# A minibinder on the surface of DNA polymerase IV

## The helical patch

Let's begin with the surface our binder covers, a short helical stretch of bacterial DNA polymerase IV. A proline, a methionine and a pair of alanines offer a nonpolar patch, and positively charged arginine and lysine side chains line its edges.

Here is the target: MTEEQDLAQIIRQAPNSRSSLPVSKLRGVPPRVRMALKARRISSCGQLLRAAGKAEWRASLAELTGIDPALLTTLVQRADMSRIRGVGAIFGMMLEDLGIRDVQTLAVQDPAELHERLRRYNQRMRLARRSPTPEEVADWIAQARQLEPLVTY

And here is the starting design, a 70-residue minibinder: QETLDEVILRVLEYLLDNYPFPSDAERERYEQYRDYYKNGNGDFPEFTDEDYELLLEAYDDLEEEEEEEQ

Every structure and every change in binding that follows is computed, not measured in the lab.

The binder's helix 3 runs along the patch, from the target's Pro31 and Arg32, past Arg34 and Met35, to Lys38. From helix 1, the binder's Leu4 and Val7 reach the target's Ala36 and Ala39. Each candidate carries one or more mutations of the best binder so far, which we'll call the parent sequence.

## Helix 3 and the N-terminal loop

Our first candidate has glutamate in place of Asp60, which forms a salt bridge with the target's Lys38. The prediction: binding deteriorates sharply versus the parent sequence, which we keep. The candidate cannot be placed reliably on the target. Since the charge is unchanged, the extra length of glutamate may be the trouble.

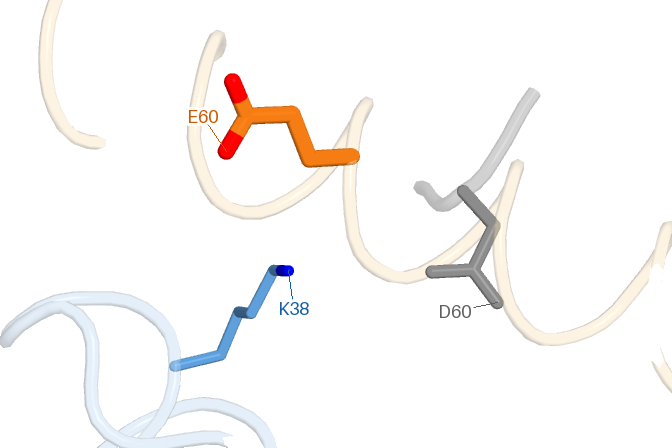
Glutamate (orange) in place of the binder's Asp60 (gray), with the target's Lys38 in blue. These views use one predicted model apiece and draw its polar contacts as dashes; the text goes by what most predictions agree on, which may be fewer bonds.

Next comes tryptophan in place of Tyr52, whose ring rests on the target's Pro31 and Arg32. Predicted binding with this mutation worsens, and the tyrosine stays. The binder's position is uncertain, so we can only suppose that the larger ring sits less well against the proline.

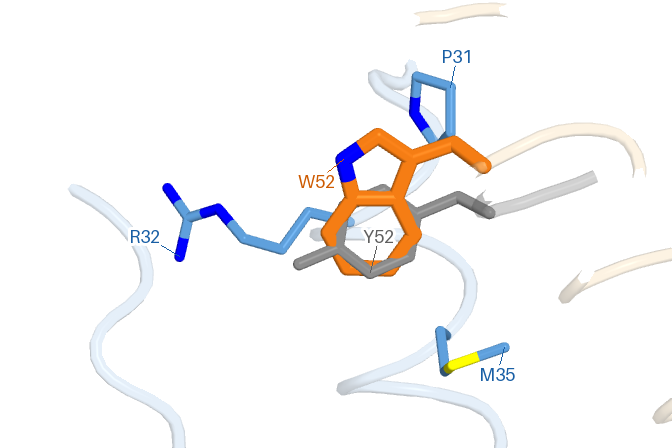
Tryptophan in place of Tyr52, with the target's Pro31, Arg32 and Met35.

Now take tryptophan in place of Leu56, which lies in the middle of the interface against the target's Pro31, Arg34 and Met35. By the calculation, this may render the binder far less potent than the parent sequence, so we drop it. No dependable arrangement emerges, perhaps because a space that suits leucine cannot take so bulky a ring.

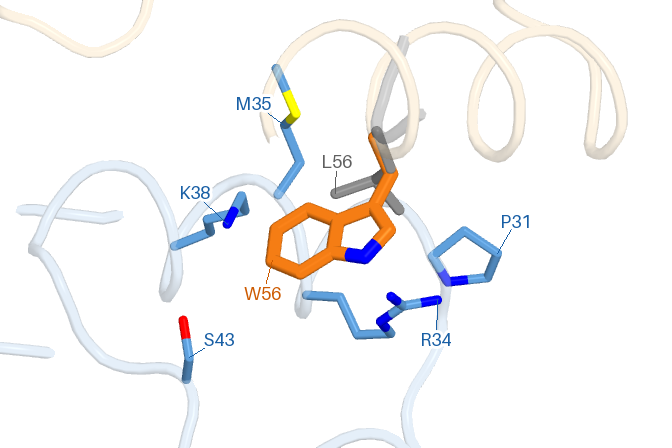
Tryptophan in place of Leu56, laid onto the parent's pose, with the target's Pro31, Arg34, Met35 and Lys38.

What about tryptophan in place of Thr3, a loop residue with no lasting contact with the target? Here the computed consequence is that binding worsens greatly, and we keep the threonine. The complex is too uncertain to read, and the contacts offer no explanation.

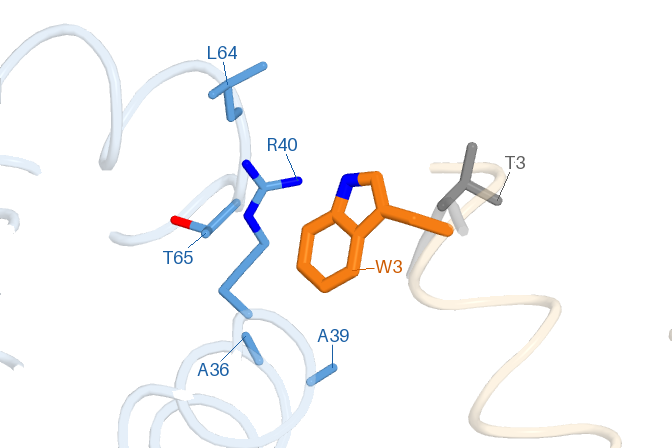
Tryptophan in place of Thr3, with the target's Ala36, Ala39, Arg40, Leu64 and Thr65.

The next candidate pairs methionine in place of Leu56 with tyrosine in place of Glu63. The leucine touches the target's Pro31, Arg34 and Met35, and the glutamate forms a salt bridge with its Lys38. Judged against the parent sequence, the modelled hold is far looser, and neither mutation is kept. There is no trustworthy placement. A more flexible central side chain, a lost charge, or both could be responsible.

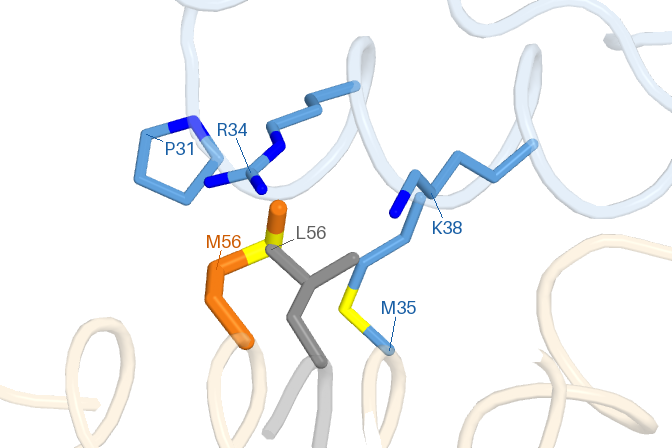
Methionine in place of Leu56, with the target's Pro31, Arg34, Met35 and Lys38.

## Around the target's Met35

Consider phenylalanine in place of Tyr59, a helix 3 residue lying against the target's Met35 and Lys38. The prediction: binding improves, and this candidate becomes the parent sequence. The ring keeps those partners and also reaches the target's Ala39. Only a hydroxyl is gone, which suggests that a purely nonpolar ring better suits the methionine and alanine beneath it.

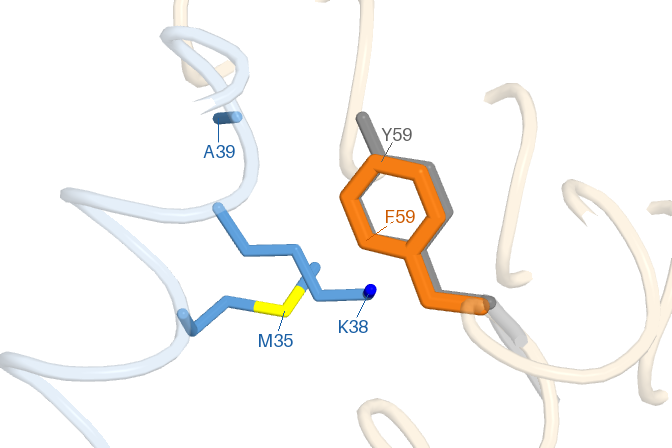
Phenylalanine in place of Tyr59, with the target's Met35, Lys38 and Ala39.

On that parent we have tyrosine in place of Leu4, together with leucine in place of Phe21. Leu4 touches the target's Ala36, while Phe21 sits in a loop without steady target contact. Predicted binding with this pair improves greatly, and both mutations go forward.

The binder's Tyr4 now rests on the target's Ala39, and the binder's Ile8 meets the target's Met35, although a backbone hydrogen bond from the binder's Glu2 to the target's Arg40 is lost. Helix 1 may cover the nonpolar patch better, but we cannot credit either mutation alone.

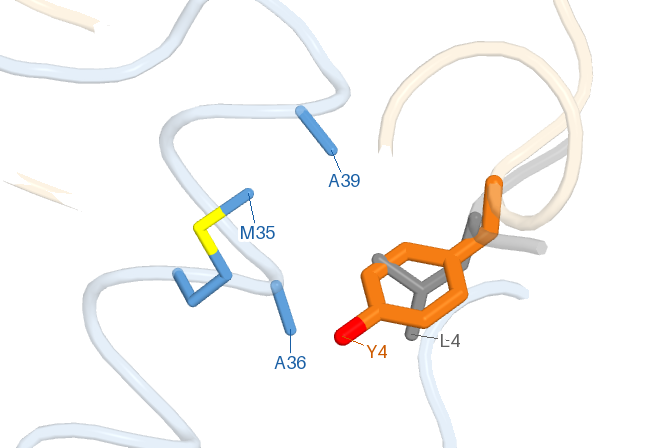
Tyrosine in place of Leu4, with the target's Met35, Ala36 and Ala39.

## Along helix 3

Near the end of helix 3 comes alanine in place of Glu68, which has no regular partner on the target. This is expected to leave the binder about as potent as the parent sequence, which stands. The alanine finds no partner either, so the position probably lies outside the interface.

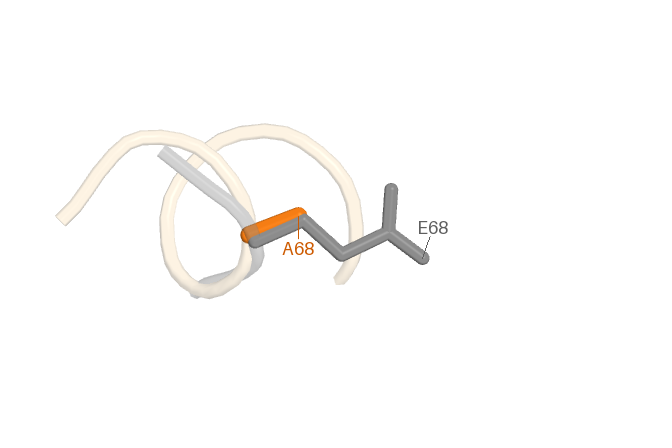
Alanine in place of Glu68, with the parent laid onto the new pose and no target residue close enough to draw.

Then we have a charge reversal, lysine in place of Glu57, another residue without steady target contact. The computed consequence is that binding holds, and the parent sequence is unchanged. The lysine also stays clear of the target, presumably too far from its positive side chains for repulsion to matter.

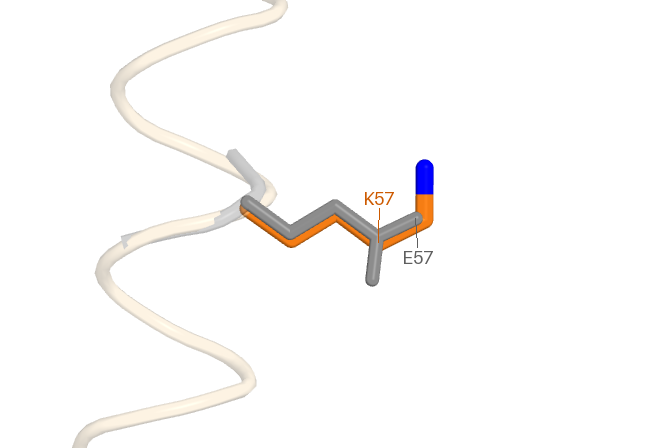
Lysine in place of Glu57, with no target residue close enough to draw.

Now for aspartate in place of Leu56, which in this parent touches the target's Pro31, Arg34, Met35 and Lys38. Judged against the parent sequence, the predicted hold is far looser, so leucine stays. The candidate finds no convincing position. You might expect an acid to suit the nearby positive charges, but it probably sacrifices nonpolar packing and puts a charge where water has little access.

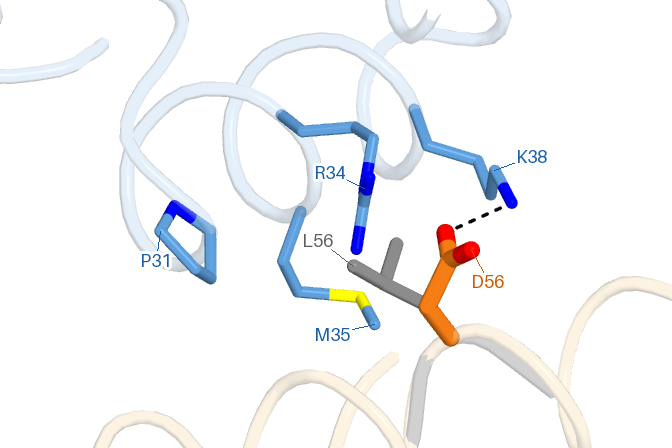
Aspartate in place of Leu56, with the target's Pro31, Arg34, Met35 and Lys38.

## The loops and the area around the target's Pro31

Tryptophan in place of Tyr52 returns, in a parent whose tyrosine touches the target's Pro31, Arg32 and Met35. The prediction: binding deteriorates versus the parent sequence, and we leave the mutation behind. Tryptophan touches the same residues, while the target's Arg34 trades its salt bridge with the binder's Glu53 for one with Asp60. The bigger ring may fit less snugly, even among the same neighbours.

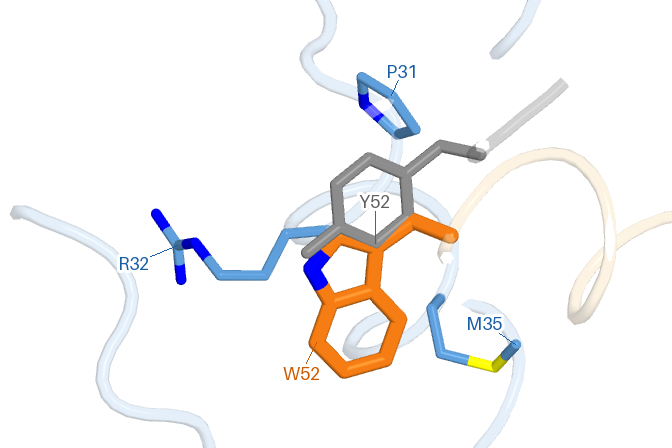
Tryptophan in place of Tyr52, beside the target's Pro31, Arg32 and Met35.

In the N-terminal loop we meet proline in place of Glu2, which only grazes the target's Arg41. Modelled binding with this mutation holds, and we stay with the parent sequence. Proline makes no persistent contact, suggesting that the glutamate's glancing touch contributes little.

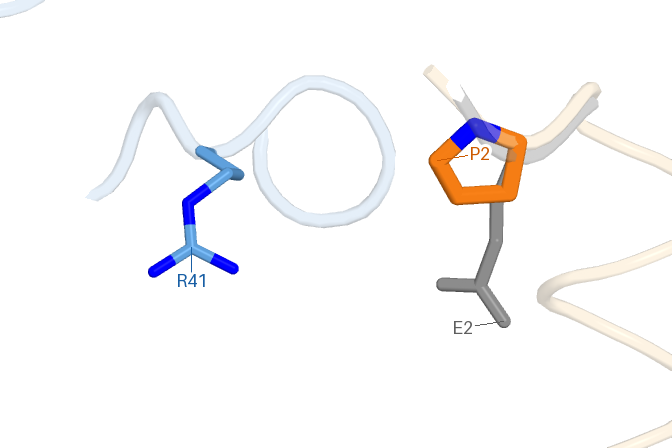
Proline in place of Glu2, with the target's Arg41.

The next candidate combines tyrosine in place of Asp49 with glutamine in place of Tyr52. Both original residues touch the target's Pro31, and Tyr52 also meets the target's Arg32 and Met35. By the calculation, the pair may render the binder far less potent than the parent sequence, and neither is kept. No reliable complex emerges. Losing the ring against the proline is a plausible cause, though added bulk at position 49 could matter too.

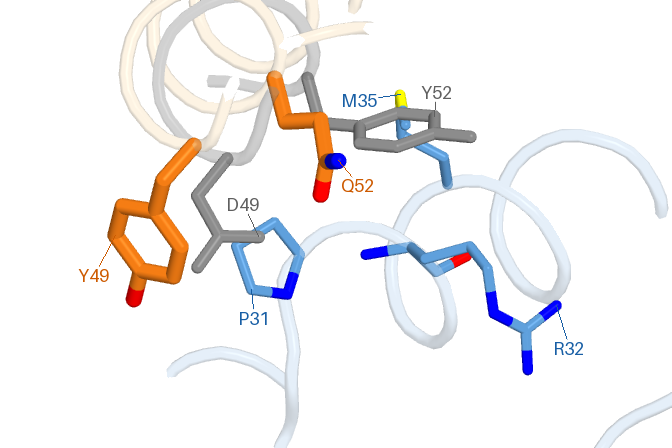
Glutamine in place of Tyr52 and tyrosine in place of Asp49, with the target's Pro31, Arg32 and Met35.

Now consider leucine in place of Phe44, a loop residue with no steady target contact. The computed consequence is that binding improves, and this becomes the parent sequence. Leucine does not engage the target either, but the target's Arg34 switches its salt bridge from the binder's Glu53 to Asp60. That same switch accompanies a predicted loss with tryptophan at position 52, so the contacts alone don't explain the gain.

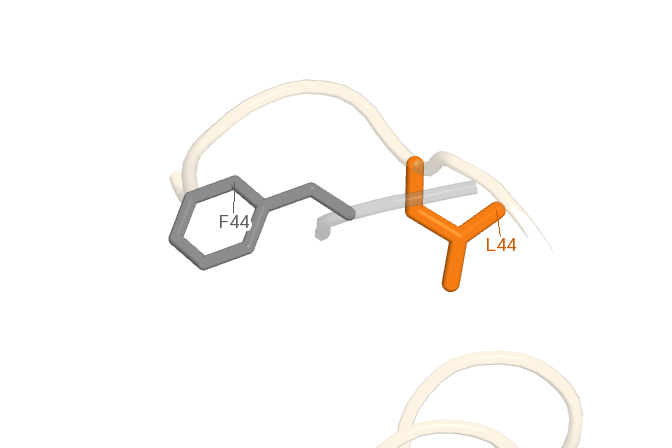
Leucine in place of Phe44, with no target residue close enough to draw.

## Facing the target's Arg34 and Lys38

Here we have leucine in place of Glu53 and tryptophan in place of Asp60. The glutamate touches the target's Pro31, and the aspartate now bridges the target's Arg34 and Lys38. Judged against the parent sequence, the modelled hold is far looser, and both acids stay. The binder's placement is doubtful. Removing the aspartate's salt bridges seems a likely cost, but we cannot separate the two mutations.

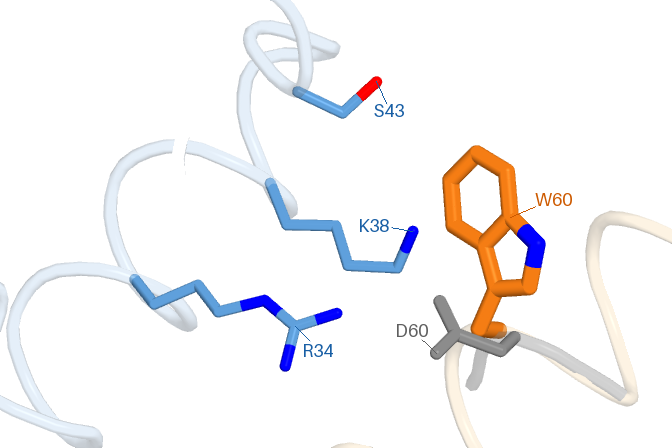
Tryptophan in place of Asp60, laid onto the parent's pose, with the target's Arg34, Lys38 and Ser43.

Another candidate has tryptophan in place of Tyr52 and aspartate in place of Phe59. The tyrosine covers the target's Pro31, Arg32 and Met35, and the phenylalanine its Met35, Lys38 and Ala39. The prediction: binding deteriorates sharply versus the parent sequence, which we retain.

The binder shifts. Its Trp52 misses the target's Met35, while its Asp59 keeps that methionine, loses the alanine and forms salt bridges with the target's Arg34 and Lys38. The binder's Asp49 and Glu53 leave the target's Pro31, and the binder's Tyr4 slides from the target's Ala39 to Ala36. The target's Lys38 now meets the binder's Val7 and lies near the like charge of the binder's Arg10. New salt bridges apparently fail to repay the disturbed packing, though either mutation may contribute.

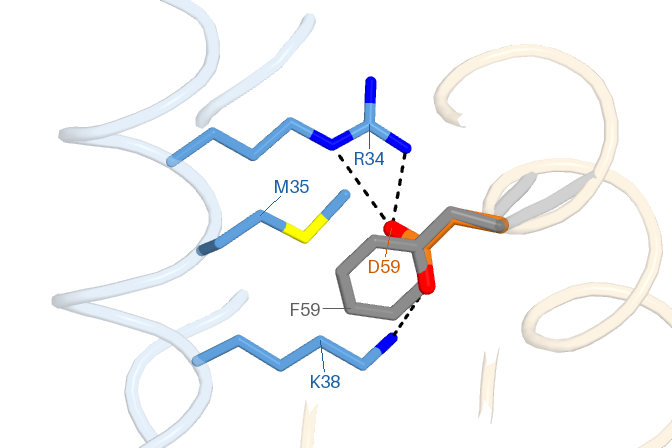
Aspartate in place of Phe59, with the parent laid onto the new pose, beside the target's Arg34, Met35 and Lys38.

We also revisit tryptophan in place of Leu56, where the leucine touches the target's Pro31, Arg34 and Met35. Predicted binding with this mutation worsens greatly, and the parent sequence stands. Tryptophan lies against the target's Arg34, Met35 and Lys38 but misses its Pro31, as the binder's Asp49 and Glu53 now do. The binder's Tyr4 loses the target's Ala39, while the binder's Gln1 and the backbone of its Glu2 gain hydrogen bonds to the target's Arg40. The large ring seems to lever helix 3 away from the proline.

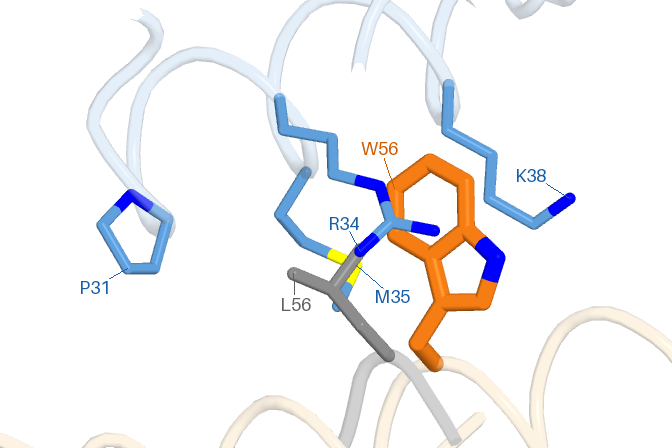
Tryptophan in place of Leu56, with the target's Pro31, Arg34, Met35 and Lys38.

## The interface as a whole

The best design has tyrosine in place of Leu4, leucine in place of Phe21, leucine in place of Phe44 and phenylalanine in place of Tyr59. It is predicted to bind far better than the starting design, and its interface is modelled with confidence.

Here is its sequence: QETYDEVILRVLEYLLDNYPLPSDAERERYEQYRDYYKNGNGDLPEFTDEDYELLLEAFDDLEEEEEEEQ

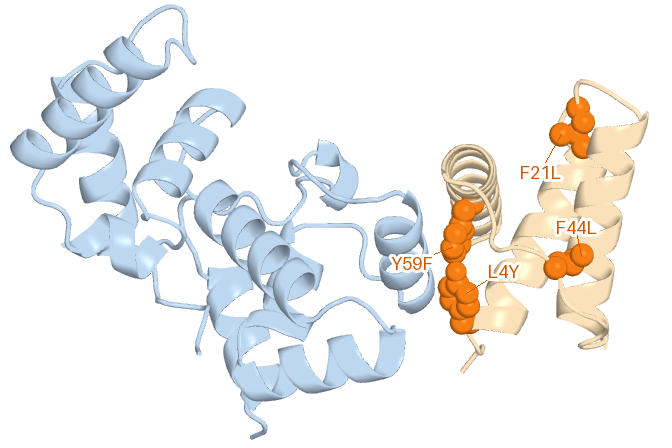
The whole final complex, with the target in pale blue, the binder in pale orange and the side chains that differ from the start as orange spheres.

So what does this target want? The predictions favor a closely fitted, largely nonpolar cover for its Pro31, Met35 and Ala39. On the binder's helix 3, that means tyrosine at 52, leucine at 56 and phenylalanine at 59. The binder's Tyr4, Val7 and Ile8 complete the cover from helix 1, though the evidence for Tyr4 is shared with Leu21. Leucine at loop position 44 is also favored, for reasons the contacts leave open.

Around that center, the modelled interface relies on acids. The binder's Asp60 pairs with the target's Arg34 and Lys38, the binder's Glu63 shares that lysine, and the binder's Glu46 pairs with the target's Arg32. Length appears to count as well as charge, since aspartate fares far better than glutamate at 60.

The predictions tolerate the mutations tried at binder positions 2, 57 and 68. They argue against tryptophan at 3, 52 or 56, against aspartate at 56, and against the combinations that remove a ring from 52 or 59 or an acid from 60 or 63. What they favor is nonpolar side chains of the right size in the middle, with negative charge kept to the rim.